# A nanobody against a Microbulbifer DUF6795 protein, swap by swap

A phenylalanine stands out from a beta strand of the target, a DUF6795 domain-containing protein from Microbulbifer. With an isoleucine and a valine it forms a hydrophobic patch, in a site that also holds charged and polar side chains.

Target sequence: MAFLNPLKACTFSEMKIRLTLNGEPAAGAKVIRTIDWKDEQVDFFTSDEDGNIDLPAKFESSFTQALPVEFISSQSINVEYKNNNYLIWIYAKRNPGENSEMNGNPINLTCELSDEPKTERKFKSAVKTSCKFI

Starting nanobody: EVQLVESGGGQVETGGSLRLSCQASGSYFSKYKFAWFRQRPGKEREFVATITSKSRTTTYGSSVKGRFTISRDNAKSTVYLQMNSLKPEDTAVYYCYAFTIIYTSWGQGTQVTVSS

Structure prediction before any mutation:
Amino acid sequence: MAFLNPLKACTFSEMKIRLTLNGEPAAGAKVIRTIDWKDEQVDFFTSDEDGNIDLPAKFESSFTQALPVEFISSQSINVEYKNNNYLIWIYAKRNPGENSEMNGNPINLTCELSDEPKTERKFKSAVKTSCKFI
Amino acid sequence: EVQLVESGGGQVETGGSLRLSCQASGSYFSKYKFAWFRQRPGKEREFVATITSKSRTTTYGSSVKGRFTISRDNAKSTVYLQMNSLKPEDTAVYYCYAFTIIYTSWGQGTQVTVSS
Repeated sequence: MAFLNPLKACTFSEMKIRLTLNGEPAAGAKVIRTIDWKDEQVDFFTSDEDGNIDLPAKFESSFTQALPVEFISSQSINVEYKNNNYLIWIYAKRNPGENSEMNGNPINLTCELSDEPKTERKFKSAVKTSCKFI
Repeated sequence: EVQLVESGGGQVETGGSLRLSCQASGSYFSKYKFAWFRQRPGKEREFVATITSKSRTTTYGSSVKGRFTISRDNAKSTVYLQMNSLKPEDTAVYYCYAFTIIYTSWGQGTQVTVSS
């Protein structure tokens, strides 16, 4: 069989996020992650008492599925907190490598929910985020 | 924006089945993703199941996987939760939840009680 090694496409790299609202920890916030490559997938997470949340990496196996000619994983992160909805992250990941969102670096973010998302132009694909990279 | 009304809750014995419905009103039903959450007595709301808009991908909480099925009927603007093999620990208020990247909406909830 097995001339082929399985390849994994990283559709979303691990992100460690600290959420605040007006400088205070956003504890118990509902975090909605949407990842869209081939199929749209949604995960739900809850921040801890300090506003921290770990969004684990997501992989799709290429061995059991054909990779498209061009890899594009659309990512978004939405936070519901105290009856308000905050968009904190939109990115089109065009490199299937882990941590390619941050040029191979671990992704640690602080996100003040009252901040408006802004376009960051540090990479080939612009990210729209209200978060600051650590 | 979308308004959600859940129905189909009630009392059922262990091992029984119920089908919950979530009727959505407002524009753009087909653009929304949907989920069911539940709140057991003394607990926080917990994820039960979700269904996406385009690919209709479904995901389930570990405690209900294999027993519950989420589905949607865009023509009727309705989301369903088929609950089979019910257990007393499934007793909860079940909430329908609609979401897009920028909009979210909760239903008012429907009570499910599973008796021994």

Every structure and binding outcome here comes from computation, with nothing measured at the bench. Numbering runs sequentially along each chain and follows no antibody scheme.

That phenylalanine is target F44, and its companions are I32 and V42. The starting nanobody covers them with residues from all three CDRs and the framework, and makes polar contacts with target E40, E80 and N85. Each candidate is made from, and compared with, the working design, meaning the best so far.

## T52L

Binder T52, in CDR2, rests against target E40. With leucine there, the candidate is predicted to bind much more weakly, and the swap is dropped. No reliable pose emerges, so contacts cannot explain the loss. A larger, nonpolar side chain may fit poorly among these particular neighbours.

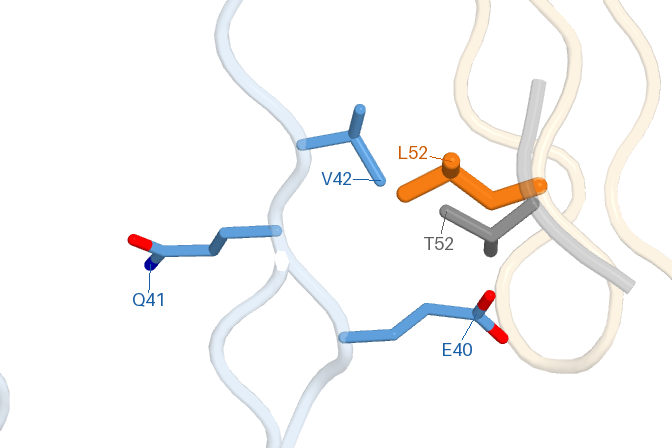
Binder swap T52L, with the old side chain in gray, the new one in orange, and target E40, Q41 and V42 in blue. Each close-up shows one of several predicted models, with close polar atoms joined by dashes; the description keeps to bonds found in a majority of the models.

## S55D

Further along CDR2, S55 touches target D39 and hydrogen-bonds to the backbone of E40. Aspartate is predicted to destabilize the complex severely, so serine stays. The binder's placement becomes uncertain, though a carboxylate beside two acidic target residues would plausibly be repelled.

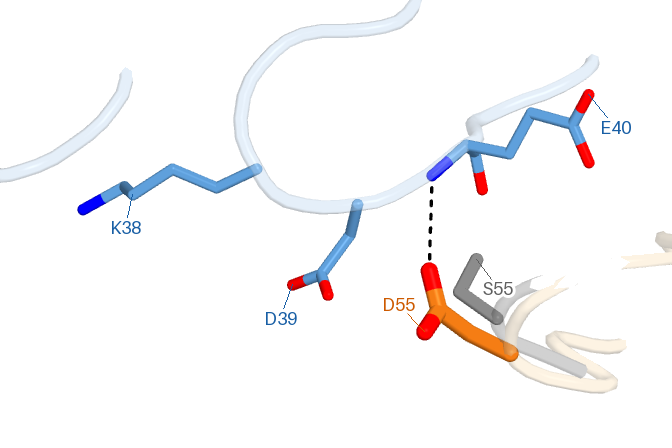
Binder swap S55D beside target K38, D39 and E40.

## A35V and T50V

A35 in CDR1 and T50 in CDR2 both lie against target F44, and both become valine. The candidate is predicted to bind more weakly and is set aside.

Both valines still reach F44, and V50 adds target V42. New contacts appear with target T34, E40 and N85, but binder Y97 and F99 lose F44, and I102 loses its backbone hydrogen bond to N85. The added bulk may displace CDR3, though neither swap can be blamed individually.

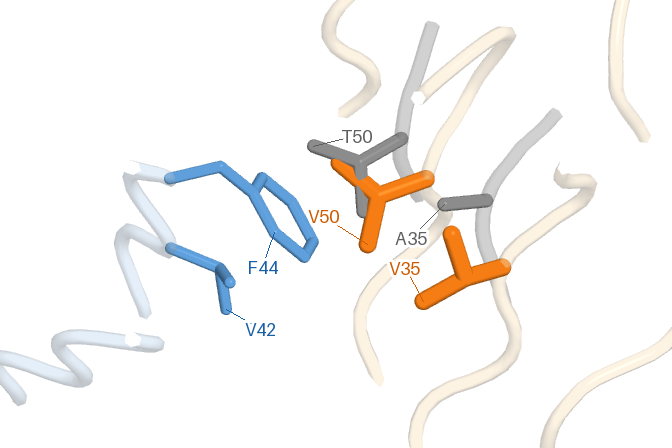
Binder swaps A35V and T50V with target V42 and F44.

## Y97H

Y97, in CDR3, lays its ring against target I32 and F44 and hydrogen-bonds to E80. Histidine is predicted to destabilize the complex and is not kept. H97 only grazes those three residues, which suggests that a smaller, more polar ring covers the patch less well.

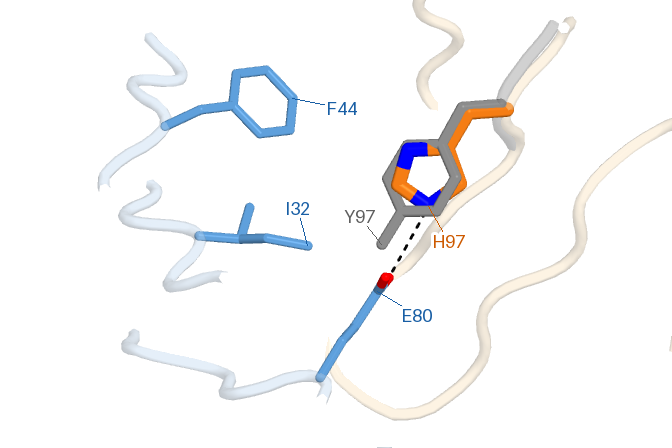
Binder swap Y97H facing target I32, F44 and E80.

## F99P

F99, also in CDR3, spans target I32, V42 and F44. The proline candidate is predicted to bind far more weakly, leaving the working design unchanged. There is no dependable pose to inspect, but proline both removes the aromatic ring and constrains the backbone, and either could be costly.

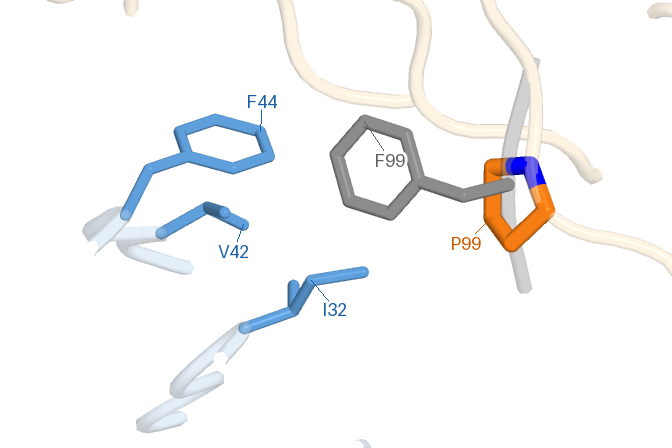
Binder swap F99P overlaid on the working design's pose, with target I32, V42 and F44.

## T50Y and Y97R

Tyrosine replaces binder T50, which touches target F44, while arginine replaces Y97, which contacts I32, F44 and E80. Together they are predicted to destabilize the complex greatly, and both are discarded. The docking is unresolved. Crowding at position 50 or a charge over the hydrophobic patch could be responsible.

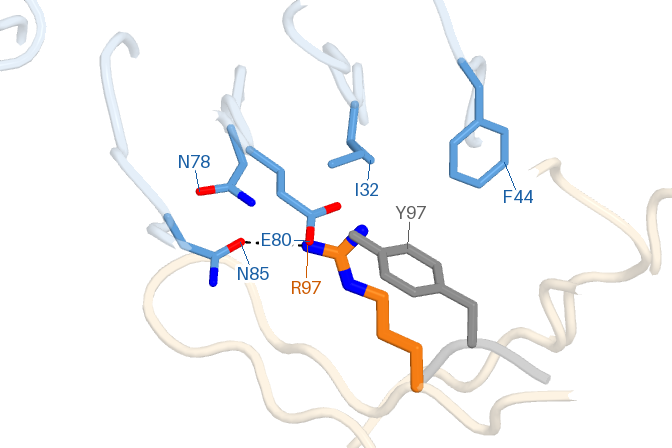
Binder swap Y97R among target I32, F44, N78, E80 and N85.

## S53P

S53 in CDR2 makes only glancing contact with target E40. With proline, the nanobody is predicted to bind much more weakly, so serine is retained. No clear binding mode remains. Since there is little direct contact to lose, I suspect a change in the shape of the loop.

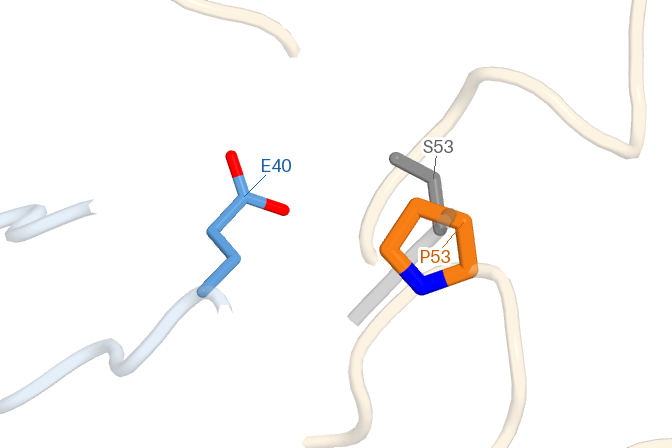
Binder swap S53P near target E40.

## T57R and I101L

T57 in CDR2 hydrogen-bonds to the backbone of target E40, and I101 in CDR3 leans on target S76 and L87. Swapping in arginine and leucine is predicted to destabilize the complex, and neither goes forward.

R57 forms salt bridges with target D39 and E60 and touches Q41, while L101 only skims its surroundings. Binder R45 gains a backbone hydrogen bond to target K30, but I102 loses its bond to N85, Y97 leaves F44, and W106 no longer packs against E80. The new salt bridges apparently fail to make up for a looser fit around CDR3.

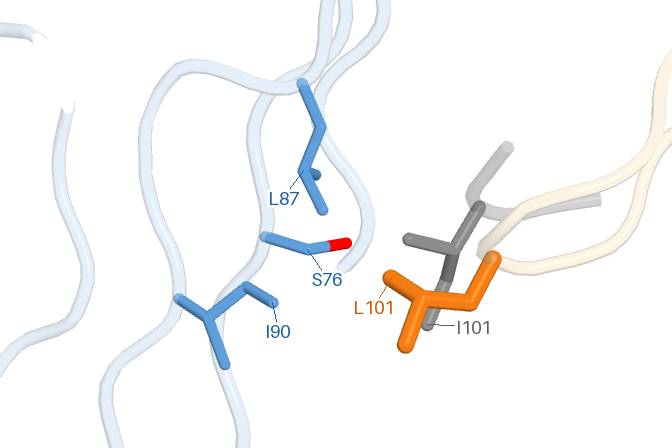
Binder swap I101L with target S76, L87 and I90.

## T52N and S55R

In CDR2, T52 touches target E40, and S55 contacts D39 and the E40 backbone. The candidate with asparagine and arginine in their places is predicted to bind far more weakly and is dropped. Its pose is too uncertain to read. A positive charge might seem suited to this acidic stretch, but any benefit is invisible alongside T52N, and either swap could be at fault.

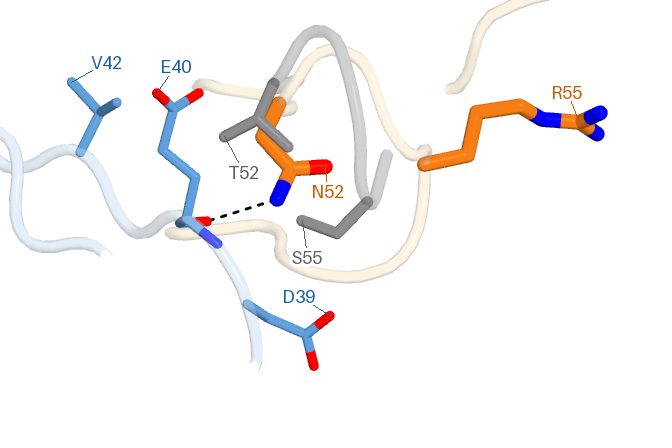
Binder swaps T52N and S55R beside target D39, E40 and V42.

## Y97W and Y103P

Two CDR3 tyrosines change here: Y97, which meets target I32, F44 and E80, becomes tryptophan, and Y103, which just brushes N85, becomes proline. The pair is predicted to destabilize the complex strongly and is not adopted. Without a trustworthy pose, an oversized ring and a distorted loop are both reasonable explanations.

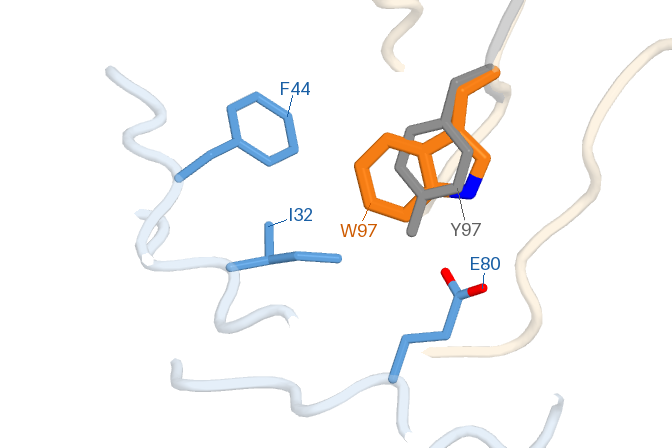
Binder swap Y97W overlaid on the working design's pose, with target I32, F44 and E80.

## F99L

Leucine replaces the ring of binder F99 that covers target I32, V42 and F44. This candidate is predicted to bind much more weakly, so F99 remains. The nanobody cannot be placed reliably. Hydrophobicity alone seems insufficient here, and the reach and flat face of an aromatic ring may be what counts.

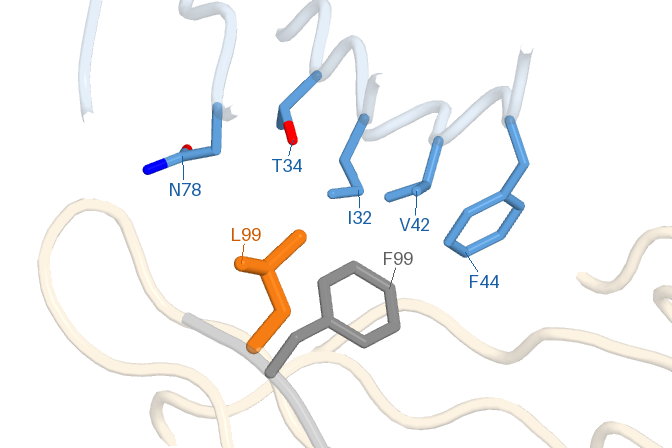
Binder swap F99L among target I32, T34, V42, F44 and N78.

## K33P and F99V

K33 in CDR1 forms a salt bridge with target E40 and lies along V42. It becomes proline, while F99, over the hydrophobic patch, becomes valine. The swaps are predicted to destabilize the complex severely, and both are left behind. No convincing pose results. The candidate gives up a charge pair and an aromatic ring at once, and their costs cannot be separated.

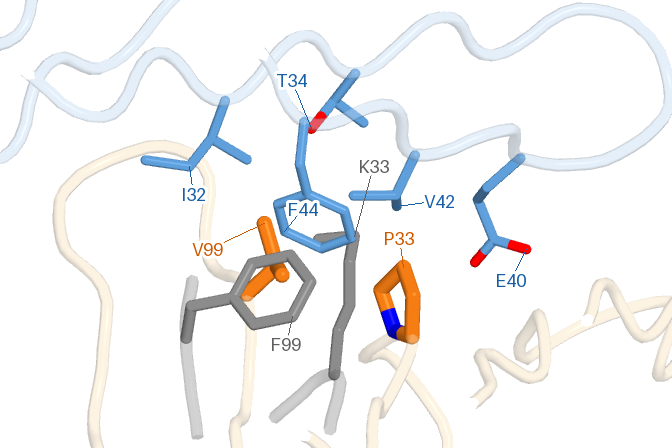
Binder swaps K33P and F99V with target I32, T34, E40, V42 and F44.

## T52W and T104Q

Tryptophan replaces binder T52 next to target E40, and glutamine replaces T104, a CDR3 residue in faint contact with target I32, N78, E80 and N85. The candidate is predicted to bind far more weakly, so the starting sequence is still the working design. The geometry is again uncertain. The indole may be too large for its place, but T104Q could also contribute.

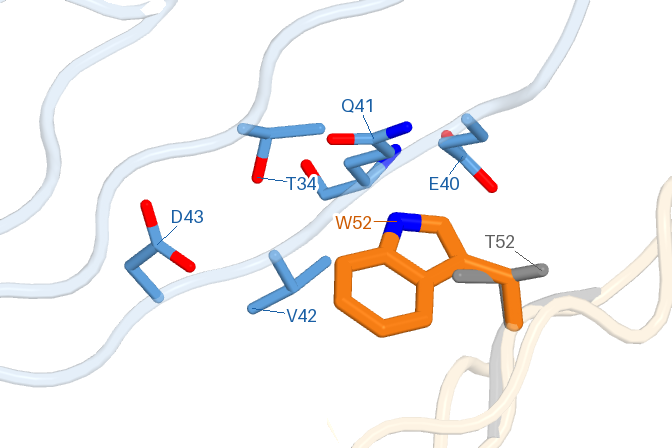
Binder swap T52W overlaid on the working design's pose, with target T34, E40, Q41, V42 and D43.

## Y97F

Binder Y97 sits against target I32 and F44 and hydrogen-bonds to E80, and phenylalanine removes just its hydroxyl. The candidate is predicted to bind much more tightly and becomes the working design.

F97 keeps I32 and F44 and gives up the hydrogen bond. Elsewhere in CDR3, T100 and I101 gain backbone hydrogen bonds to target N78 and N85 respectively, and T104 settles against E80 as W106 loses its packing there. The likely reading is that the six-membered ring does the useful work, and that removing the hydroxyl lets the loop seat better.

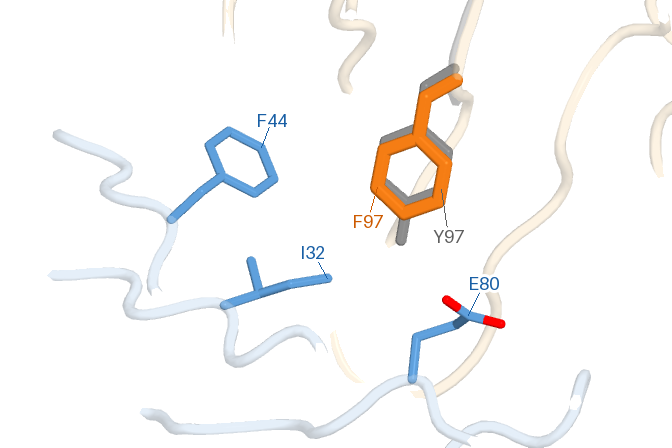
Binder swap Y97F facing target I32, F44 and E80.

## I102T

I102 in CDR3 contacts the target through a backbone hydrogen bond to N85. Threonine is predicted to stabilize the complex, and it joins Y97F in the working design.

T102 keeps the same bond, while binder F97 and W106 now both pack against target E80. The local contacts do not explain the gain. Perhaps a smaller polar side chain suits a position that does no packing against the target.

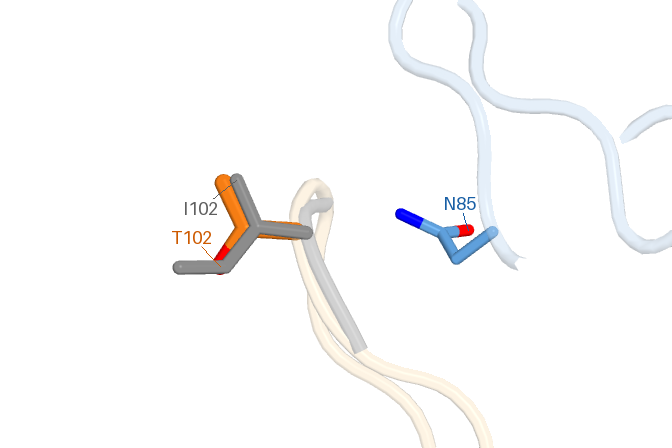
Binder swap I102T near target N85.

## T52L and F99Y

In the working design, T52 now only brushes target E40 and V42, while F99 still covers I32, V42 and F44. With leucine at 52 and tyrosine at 99, the candidate is predicted to bind more tightly, and both swaps are kept.

L52 makes fuller contact with E40 and V42, and Y99 preserves the ring's coverage of the patch. Binder A35 loses F44, and K33 stops packing against E40 but keeps the salt bridge. T52L alone is strongly unfavorable in the starting design, so its effect appears to depend on context. F99Y or the earlier swaps may accommodate it, and neither new swap can take sole credit.

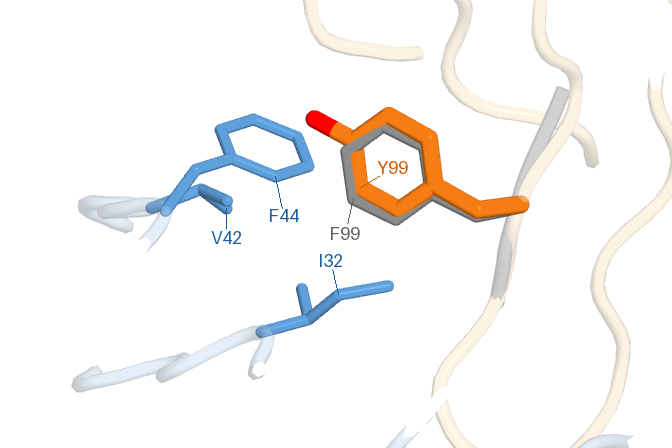
Binder swap F99Y with target I32, V42 and F44.

## The design with T52L, Y97F, F99Y and I102T

The best design overall carries these four swaps. It has a confidently modelled interface and is predicted to bind much more tightly than the starting nanobody.

Final sequence: EVQLVESGGGQVETGGSLRLSCQASGSYFSKYKFAWFRQRPGKEREFVATILSKSRTTTYGSSVKGRFTISRDNAKSTVYLQMNSLKPEDTAVYYCFAYTITYTSWGQGTQVTVSS

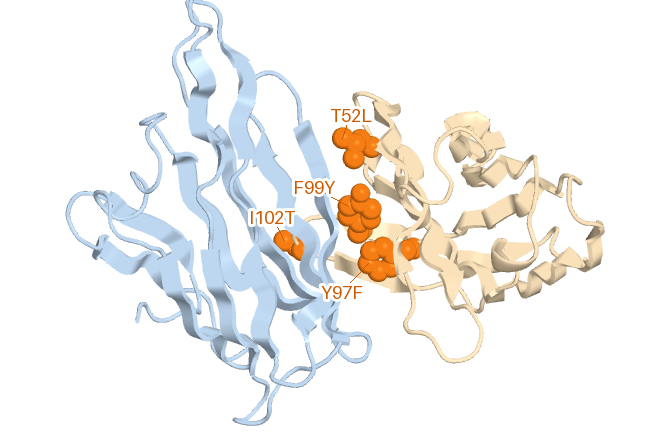
The whole final complex, with the target in pale blue, the binder in pale orange, and binder L52, F97, Y99 and T102 as orange spheres.

## What this target wants from a binder

The predictions favor aromatic rings over target I32, V42 and F44. Phenylalanine is the best residue tried at binder position 97, and position 99 takes phenylalanine or, alongside L52, tyrosine. Framework F37 and F47 and the small T50 complete the surround of F44.

At one edge of the site, the favored design pairs binder K33 with target E40 and lays L52 against E40 and V42, although leucine is supported only in the company of the final CDR3 swaps. Elsewhere, binder residues 100 to 102 make backbone hydrogen bonds to target N78 and N85, with threonine preferred to isoleucine at 102. Binder T104 and W106 engage target E80, and R45 makes a backbone hydrogen bond to K30.

The predictions disfavor nonaromatic residues at binder position 99, histidine at 97, aspartate at 55 and proline at 53. Extra bulk at 35 and 50, tryptophan at 52 or 97, added arginines and the other loop prolines also fare badly, though each is seen only in a paired swap. Overall, the models favor a covered hydrophobic patch and a well-seated CDR3 backbone, even at the price of a side-chain hydrogen bond.